# Fitting a minibinder to a fatty-acid binding fold

A site that mixes greasy and charged side chains poses an awkward chemical problem: a binder must cover the hydrophobic surface while finding partners for the polar groups it takes out of water. This target, a lipocalin/cytosolic fatty-acid binding domain-containing protein from Obtectomera, presented such a mixture, with largely hydrophobic helical surfaces, arginine-bearing strands and acidic loops.

Target sequence: MAYLGKTYKFVKSENFDKILEHFGVPADKIEALQNAKPSQKLEKSGDGYVLTTIDSQTKEVKFKEGVEFDENVTEDIVTKTTFSVAGDVVTQVQKHKDGRTVTIKRIYKGDELVSEITASSWDGVARRYYTAA

The starting design was a 93-residue minibinder that met the target through three helices and a loop.

Starting sequence: HKLTPGEKRRLIREILRYMSIVFLNFIANQELYERLKREHPGLSDAETFALVEEILAKDPNSPPYGYQVKDVEDIVAFFSAFAGRIRAIRDNQ

A model of the two together, with the target as the first chain:
Amino acid sequence: MAYLGKTYKFVKSENFDKILEHFGVPADKIEALQNAKPSQKLEKSGDGYVLTTIDSQTKEVKFKEGVEFDENVTEDIVTKTTFSVAGDVVTQVQKHKDGRTVTIKRIYKGDELVSEITASSWDGVARRYYTAA
Amino acid sequence: HKLTPGEKRRLIREILRYMSIVFLNFIANQELYERLKREHPGLSDAETFALVEEILAKDPNSPPYGYQVKDVEDIVAFFSAFAGRIRAIRDNQ
Repeated sequence: MAYLGKTYKFVKSENFDKILEHFGVPADKIEALQNAKPSQKLEKSGDGYVLTTIDSQTKEVKFKEGVEFDENVTEDIVTKTTFSVAGDVVTQVQKHKDGRTVTIKRIYKGDELVSEITASSWDGVARRYYTAA
Repeated sequence: HKLTPGEKRRLIREILRYMSIVFLNFIANQELYERLKREHPGLSDAETFALVEEILAKDPNSPPYGYQVKDVEDIVAFFSAFAGRIRAIRDNQ
């Protein structure tokens, strides 16, 4: 899979402000969050994967396809998270204890990556666009 | 477990305080990163990230790890979790 091991750098977003507004984030904080320009990389590691996000700090998420695990958003905020890998589409579902979900669908097309973010409580789609460095 | 109105207010205040601390730390870390990029334009992004982590590790005022979100896309799950928690507290009978 050609996207494995490539670093993708943030370019722009669509509706990221709208999903943040939906969850009650104040406008000045939304602007600050939209100024973040993270990079991300997905690598094969043994019988699993490592997703590395590089922003002001580095975060690694280790997973096996189809295997639910506890993902620490912070030490205190944990979701039941499952990744699926279907060709050039990698889907991450973060499930809260109350059954609500946030889904991040990573669509790899050559040197482009689109992260589509949806939530079970919201009827829109937020998109974050990345390009291979 | 039934919560009194006073307990509901206290729990919601604690959640809002925690959310505020995590958000402020995320913004401060972004501002530190951008400052270091300006002060050290010869460093790669990775070298700048490493410098941020070194500074935060040595700062006696740096908050514990549990008060940080490291990935801007995780902000959505973070705020979603707190919206759900506040609703559950408000709806407690």

All structures and binding outcomes here were computed rather than measured. Each mutant was built on the best design so far, the current lead, and compared with it. Substitutions always refer to the binder.

## R85->K

R85, in helix 3, hydrogen-bonded to the backbone of target D76. The takeaway for R85->K: predicted binding held steady. Lysine lost that bond and only grazed target I77, suggesting that the bond contributed little. The current lead kept its arginine.

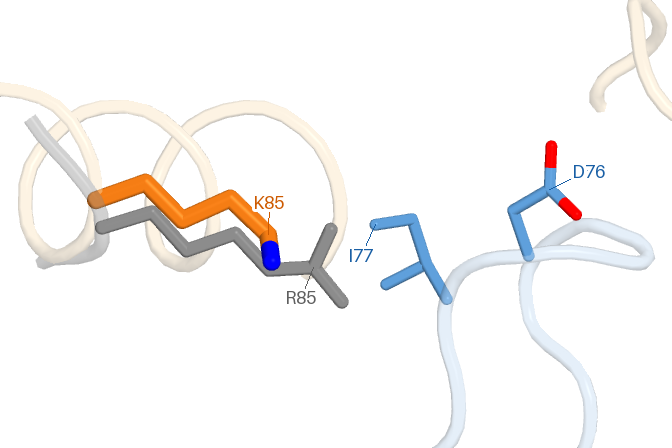
R85->K near target D76 and I77, with the old side chain in gray, the new one in orange and target residues in blue. Dashes in these pictures mark polar contacts in a single prediction; a bond that most other predictions lack is treated as absent in the text.

## E73->I

E73, in helix 3, formed salt bridges with target R106 and R128, hydrogen-bonded to target Y130 and touched target I117. After E73->I, the modelled interface was plausibly far less stable. No reliable bound arrangement emerged, probably because isoleucine could offer those polar groups neither a countercharge nor a hydrogen bond.

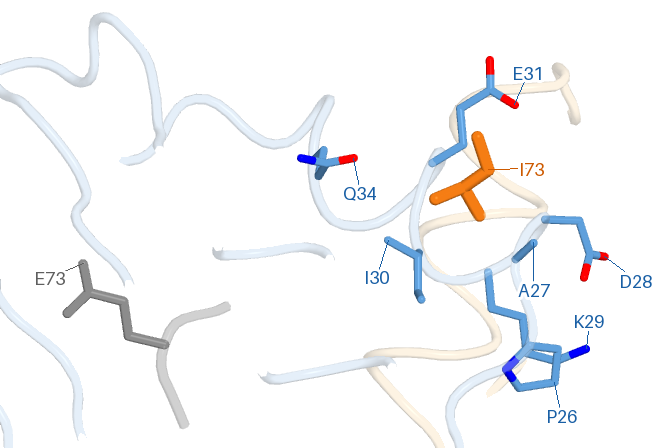
E73->I, superimposed on the earlier design's pose, with target residues including D28, K29 and E31.

## F23->V

The binder's F23, in helix 1, rested against target K29 and L33. The F23->V mutant was predicted to bind far more strongly, and it became the current lead. Valine kept both contacts, while binder L24 reached target K29 and binder F26 reached target A36. The smaller side chain may have let the helix settle more comfortably against the target.

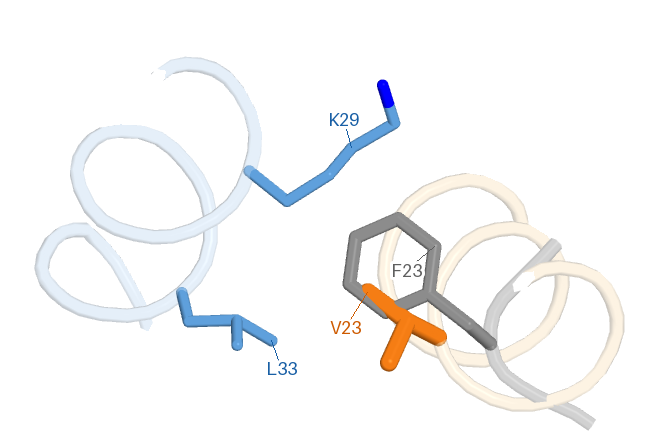
F23->V beside target K29 and L33.

## D71->N

D71, in the loop before helix 3, touched and hydrogen-bonded to target T53. The computed interaction was essentially unaffected by D71->N, which was not kept. Asparagine lay against target T53 and D55 without the hydrogen bond, so neither that bond nor the charge seemed essential.

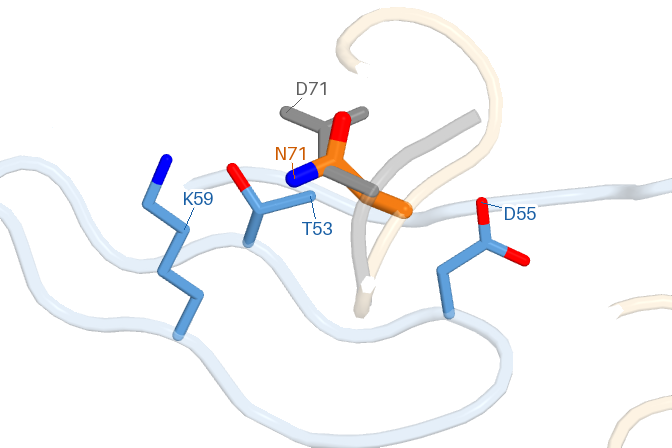
D71->N with target T53, D55 and K59.

## F26->Y + D71->V

F26, in helix 1, contacted target L33 and A36, while loop residue D71 bonded to target T53. The takeaway for this pair: predicted binding deteriorated sharply. The mutant could not be placed on the target with confidence. A hydroxyl on a hydrophobic patch or a branched, nonpolar residue in the loop might have been responsible, but neither was tested alone.

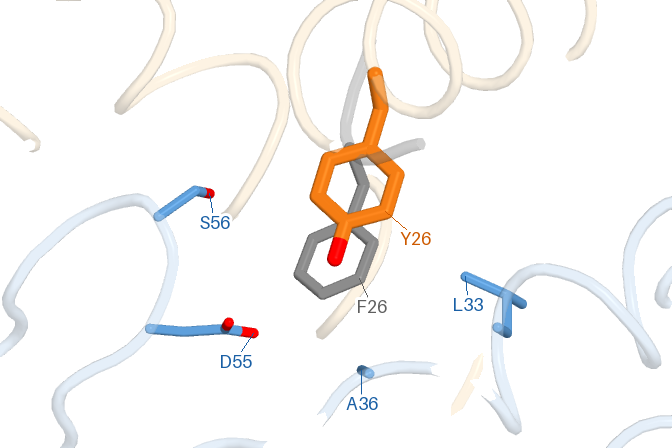
F26->Y, overlaid on the earlier design's pose, with target L33, A36, D55 and S56.

## F49->I + V69->Q

F49, in helix 2, lay across target I54, D55 and S56, and loop residue V69 only brushed target Q57 and T74. With both substitutions, the modelled interface was plausibly much less stable. There was no trustworthy complex to inspect, so the loss could not be assigned to either change.

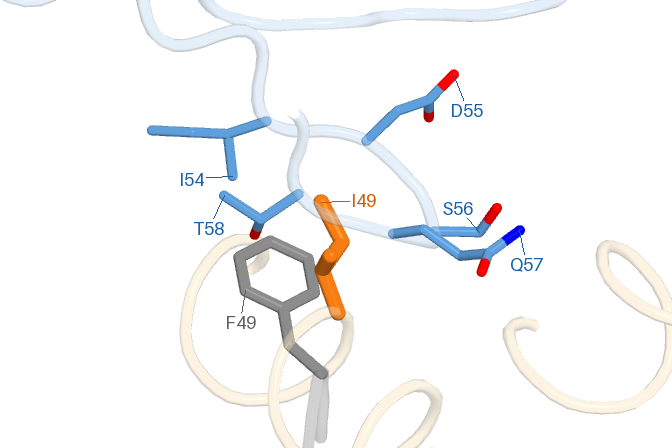
F49->I, overlaid on the earlier design's pose, with target I54 through T58.

## K70->Y

K70, in the binder's loop, leaned on target Q57. The K70->Y mutant was predicted to bind less strongly than the current lead. Tyrosine still touched that glutamine, but binder Y67 lost its contacts with target E75 and D76. Accommodating the ring may have disturbed the rest of the loop.

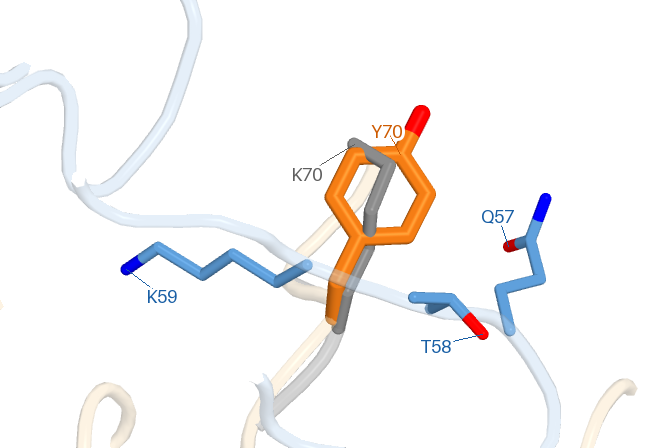
K70->Y beside target Q57, T58 and K59.

## I27->F + S80->L

I27, in helix 1, touched target K29, A32 and L33. S80, in helix 3, sat against target F23 and hydrogen-bonded to target H96 and R100. The computed interaction suffered badly when both were replaced.

Phenylalanine kept the isoleucine's partners. Leucine retained a backbone bond to target R100 but lost both side-chain hydrogen bonds. That was a likely cost, although the extra bulk in helix 1 could also have contributed.

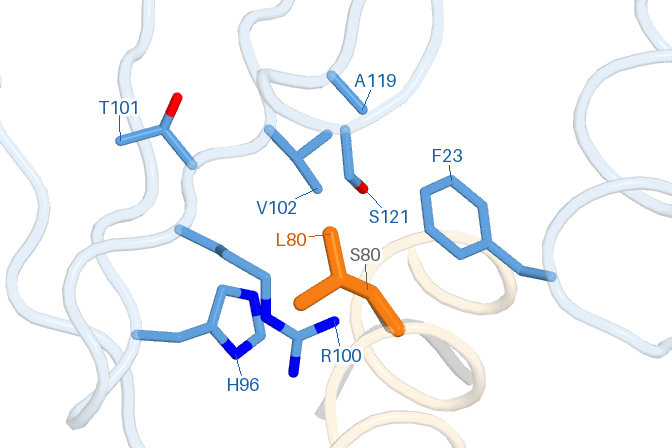
S80->L among target residues including F23, H96 and R100.

## G84->Y

G84, in helix 3, lay just within reach of target D98 and R100. The takeaway for G84->Y: predicted binding deteriorated. Tyrosine pressed against target R100, while contacts elsewhere shifted and binder I27 lost target L33. The added contact perhaps came at the expense of the overall fit.

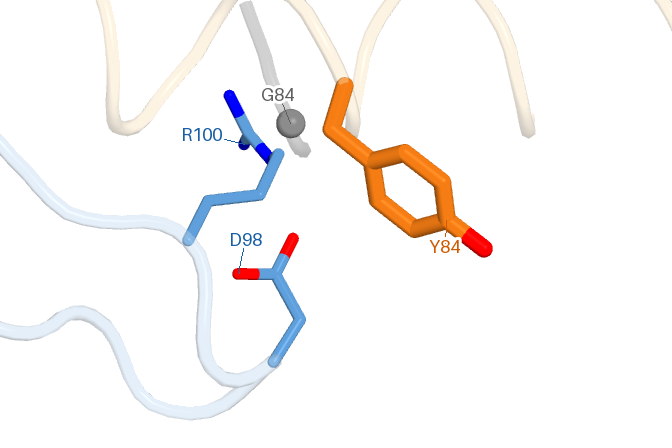
G84->Y near target D98 and R100.

## V76->F

V76, in helix 3, nestled among target I19, F23 and V102. After V76->F, the modelled interface was plausibly far less stable. The ring kept those partners and added target F16, L20 and I117, but binder E73 lost a hydrogen bond to target S115 and binder I75 lost target L20. Phenylalanine probably overfilled the pocket: touching more residues need not mean fitting better.

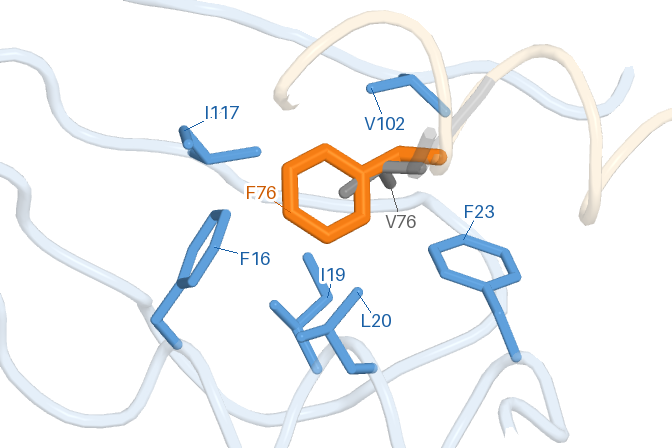
V76->F amid target F16, I19, L20, F23, V102 and I117.

## F26->W + Y65->F

F26, in helix 1, met target L33 and A36, while loop residue Y65 skimmed target Q57 and T58. The double mutant was expected to bind less strongly than the current lead. Tryptophan kept the same partners and phenylalanine remained peripheral, but binder I27 lost target L33. Crowding by the larger ring was one possible cause, inseparable here from the loss of the tyrosine hydroxyl.

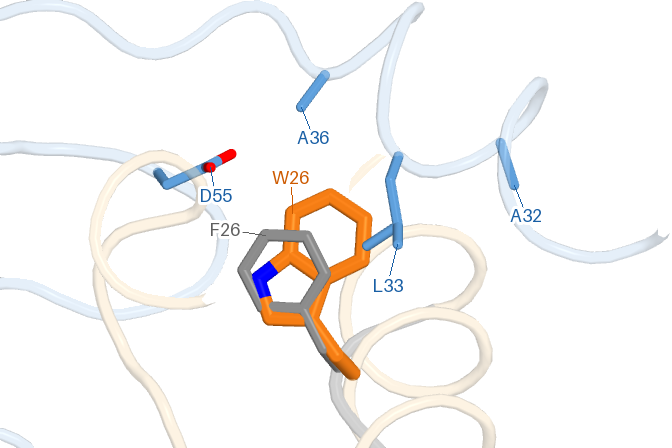
F26->W with target A32, L33, A36 and D55.

## F82->M

F82, in helix 3, rested on target I77. After F82->M, the modelled interface was plausibly as stable as before, and the current lead stayed. Methionine made the same contact, suggesting that an aromatic ring was not required.

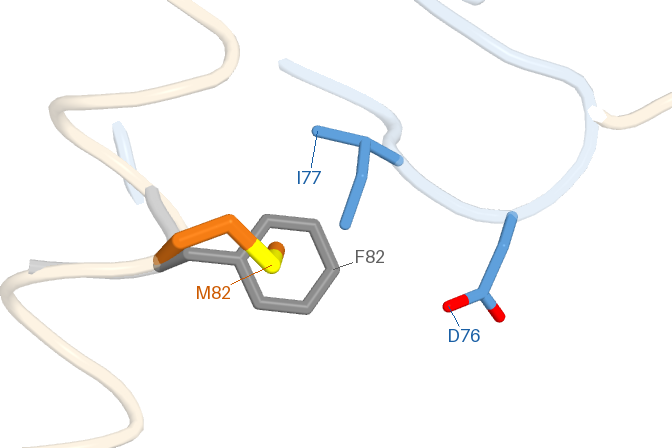
F82->M beside target D76 and I77.

## V52->L

V52, in helix 2, made only glancing contact with target S56. The V52->L mutant was predicted to bind more weakly than the current lead. Leucine met that serine more fully, but binder G66 and Y67 lost contacts with target E75. The longer side chain may have nudged the binder out of position.

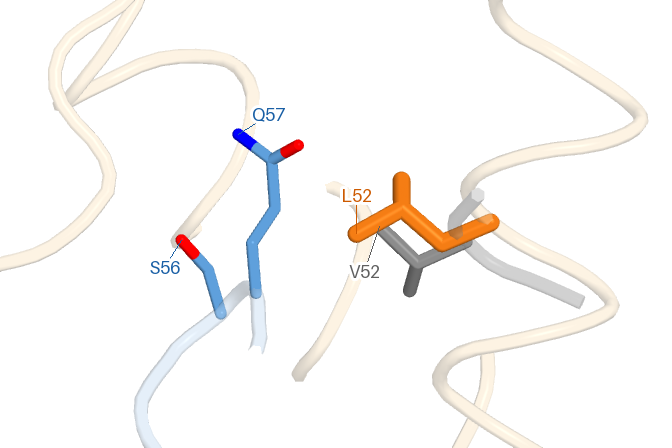
V52->L near target S56 and Q57.

## Q30->N

Q30, in helix 1, touched target A36. The computed interaction suffered with Q30->N. The shorter amide still reached that alanine, while contacts elsewhere were both gained and lost. These changes offered no clear explanation.

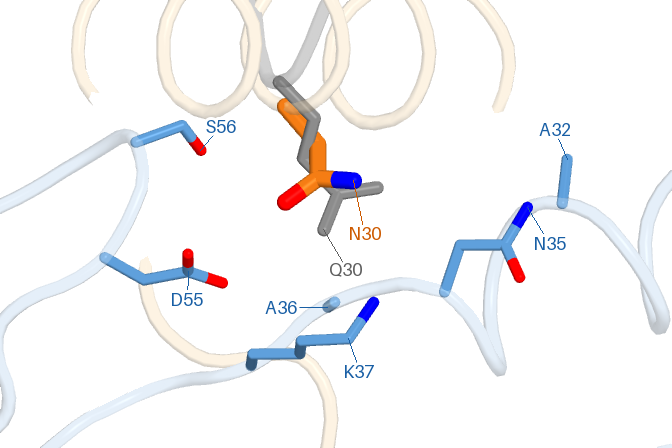
Q30->N with target residues including N35, A36 and D55.

## F78->P + F82->Y

In helix 3, F78 covered target T74 and I77, and binder F82 shared the latter contact. The takeaway for this pair: predicted binding deteriorated severely, leaving no dependable bound structure. Proline was the natural suspect because it interrupts a helix's backbone hydrogen bonds, though its effect was not isolated.

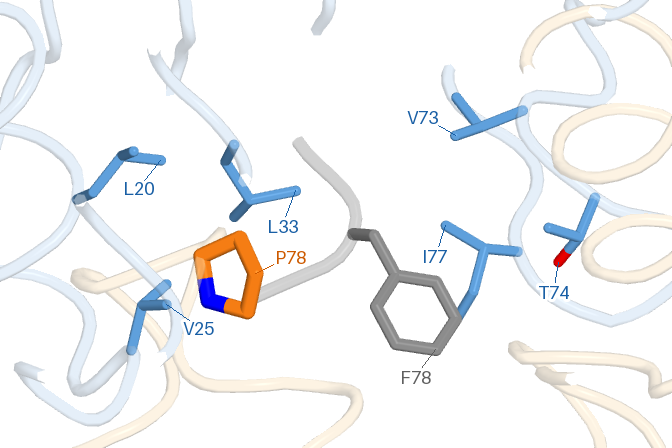
F78->P, superimposed on the earlier design's pose, with target residues including V73, T74 and I77.

## F49->S

The ring of F49, in helix 2, lay over target I54, D55 and S56. After F49->S, the modelled interface was plausibly more stable, and this mutant became the current lead, carrying F23->V with it.

Serine hydrogen-bonded to the backbones of target D55, S56 and T58, and to that threonine's side chain. This stretch apparently suited a small polar partner, which neither phenylalanine nor the earlier isoleucine could supply.

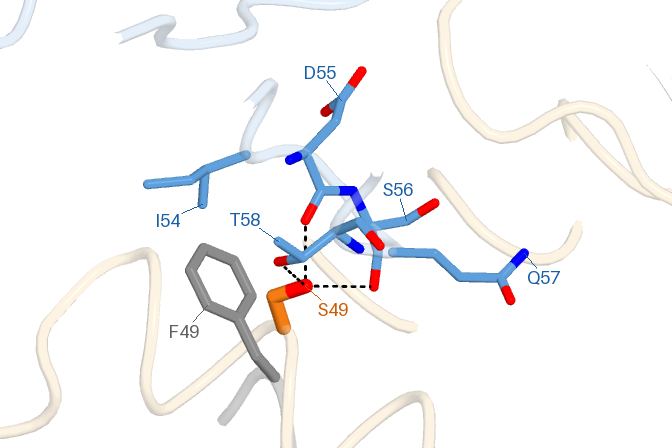
F49->S alongside target I54, D55, S56, Q57 and T58.

## G66->D + A81->V

Loop residue G66 lightly touched target T74, E75 and D76, while A81, in helix 3, grazed target I77, H96 and R100. The computed interaction was largely unaffected by the pair, and neither substitution was kept. Valine sat more snugly against target I77 and H96, but aspartate brought its negative charge up against target D76. A gain and a penalty may have cancelled.

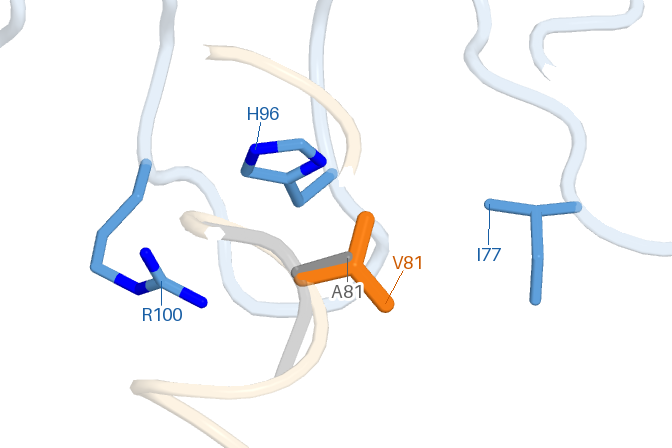
A81->V with target I77, H96 and R100.

## Y65->P + F82->L

Loop residue Y65 now leaned on target E75, and F82, in helix 3, on target I77. The takeaway for this pair: predicted binding improved, and both substitutions entered the current lead.

Proline touched target E75 and formed a backbone-to-backbone hydrogen bond with it, while the backbone of binder G66 bonded to target T74. Leucine scarcely reached target I77, which binder Y18 now contacted. Proline may have steadied a useful loop shape, but neither substitution could be credited alone.

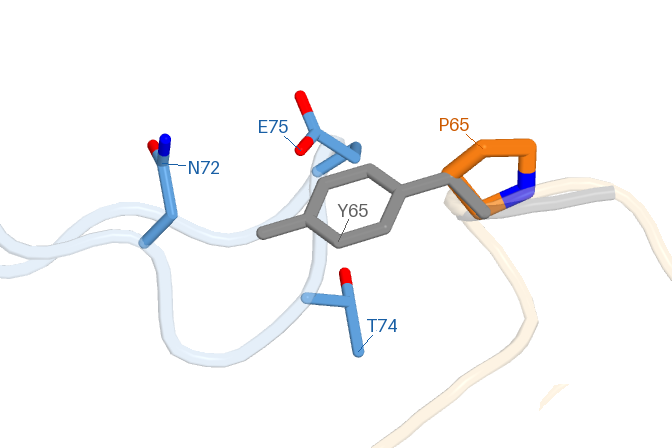
Y65->P near target N72, T74 and E75.

## D71->N, revisited

In the current lead, loop residue D71 touched target T53 without a hydrogen bond. The D71->N mutant was predicted to bind about as strongly, and it was not adopted. Asparagine preserved the contact, again suggesting that the charge mattered little.

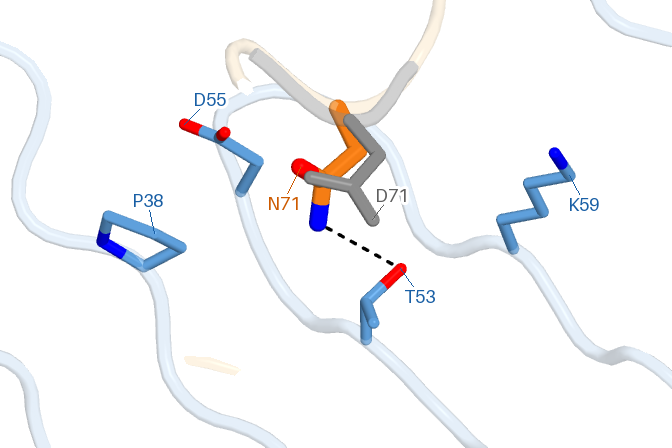
D71->N with target P38, T53, D55 and K59.

## F23->V + F49->S + Y65->P + F82->L

The best design overall combined these four substitutions. Its interface was modelled with confidence, and its predicted binding was far better than that of the starting design.

Final sequence: HKLTPGEKRRLIREILRYMSIVVLNFIANQELYERLKREHPGLSDAETSALVEEILAKDPNSPPPGYQVKDVEDIVAFFSALAGRIRAIRDNQ

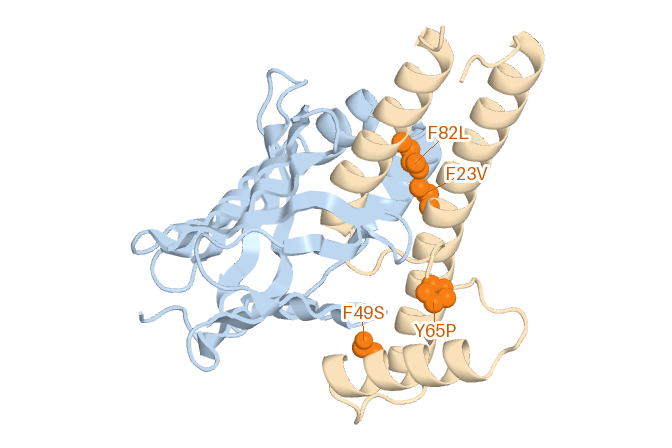
The final complex, with the target in pale blue, the binder in pale orange and side chains that differ from the start as orange spheres.

## What the predictions favored

Helix 3 carried the center of the interface. The predictions favored glutamate at binder position 73, facing target R128 and Y130, and a compact hydrophobic residue at 76, by target I19, F23 and V102. The best design also kept a hydrogen-bonding serine at 80 and phenylalanine at 78, though both were changed only in pairs.

Elsewhere on the binder, smaller side chains paid off where their chemistry matched: valine at 23 against target K29 and L33, and serine at 49 against the backbone around target D55 to T58. Proline at binder position 65 was favored together with leucine at 82. The binder also tolerated asparagine at 71, methionine at 82 and lysine at 85.

The predictions argued against a hydrophobic replacement for binder E73, a shorter amide at position 30, and extra bulk at 52, 70, 76 or 84. More tentatively, they disfavored larger rings at 26 and 27 and proline within helix 3. Overall, they favored hydrophobic side chains sized to the available space, with polar groups placed where the target offered a partner.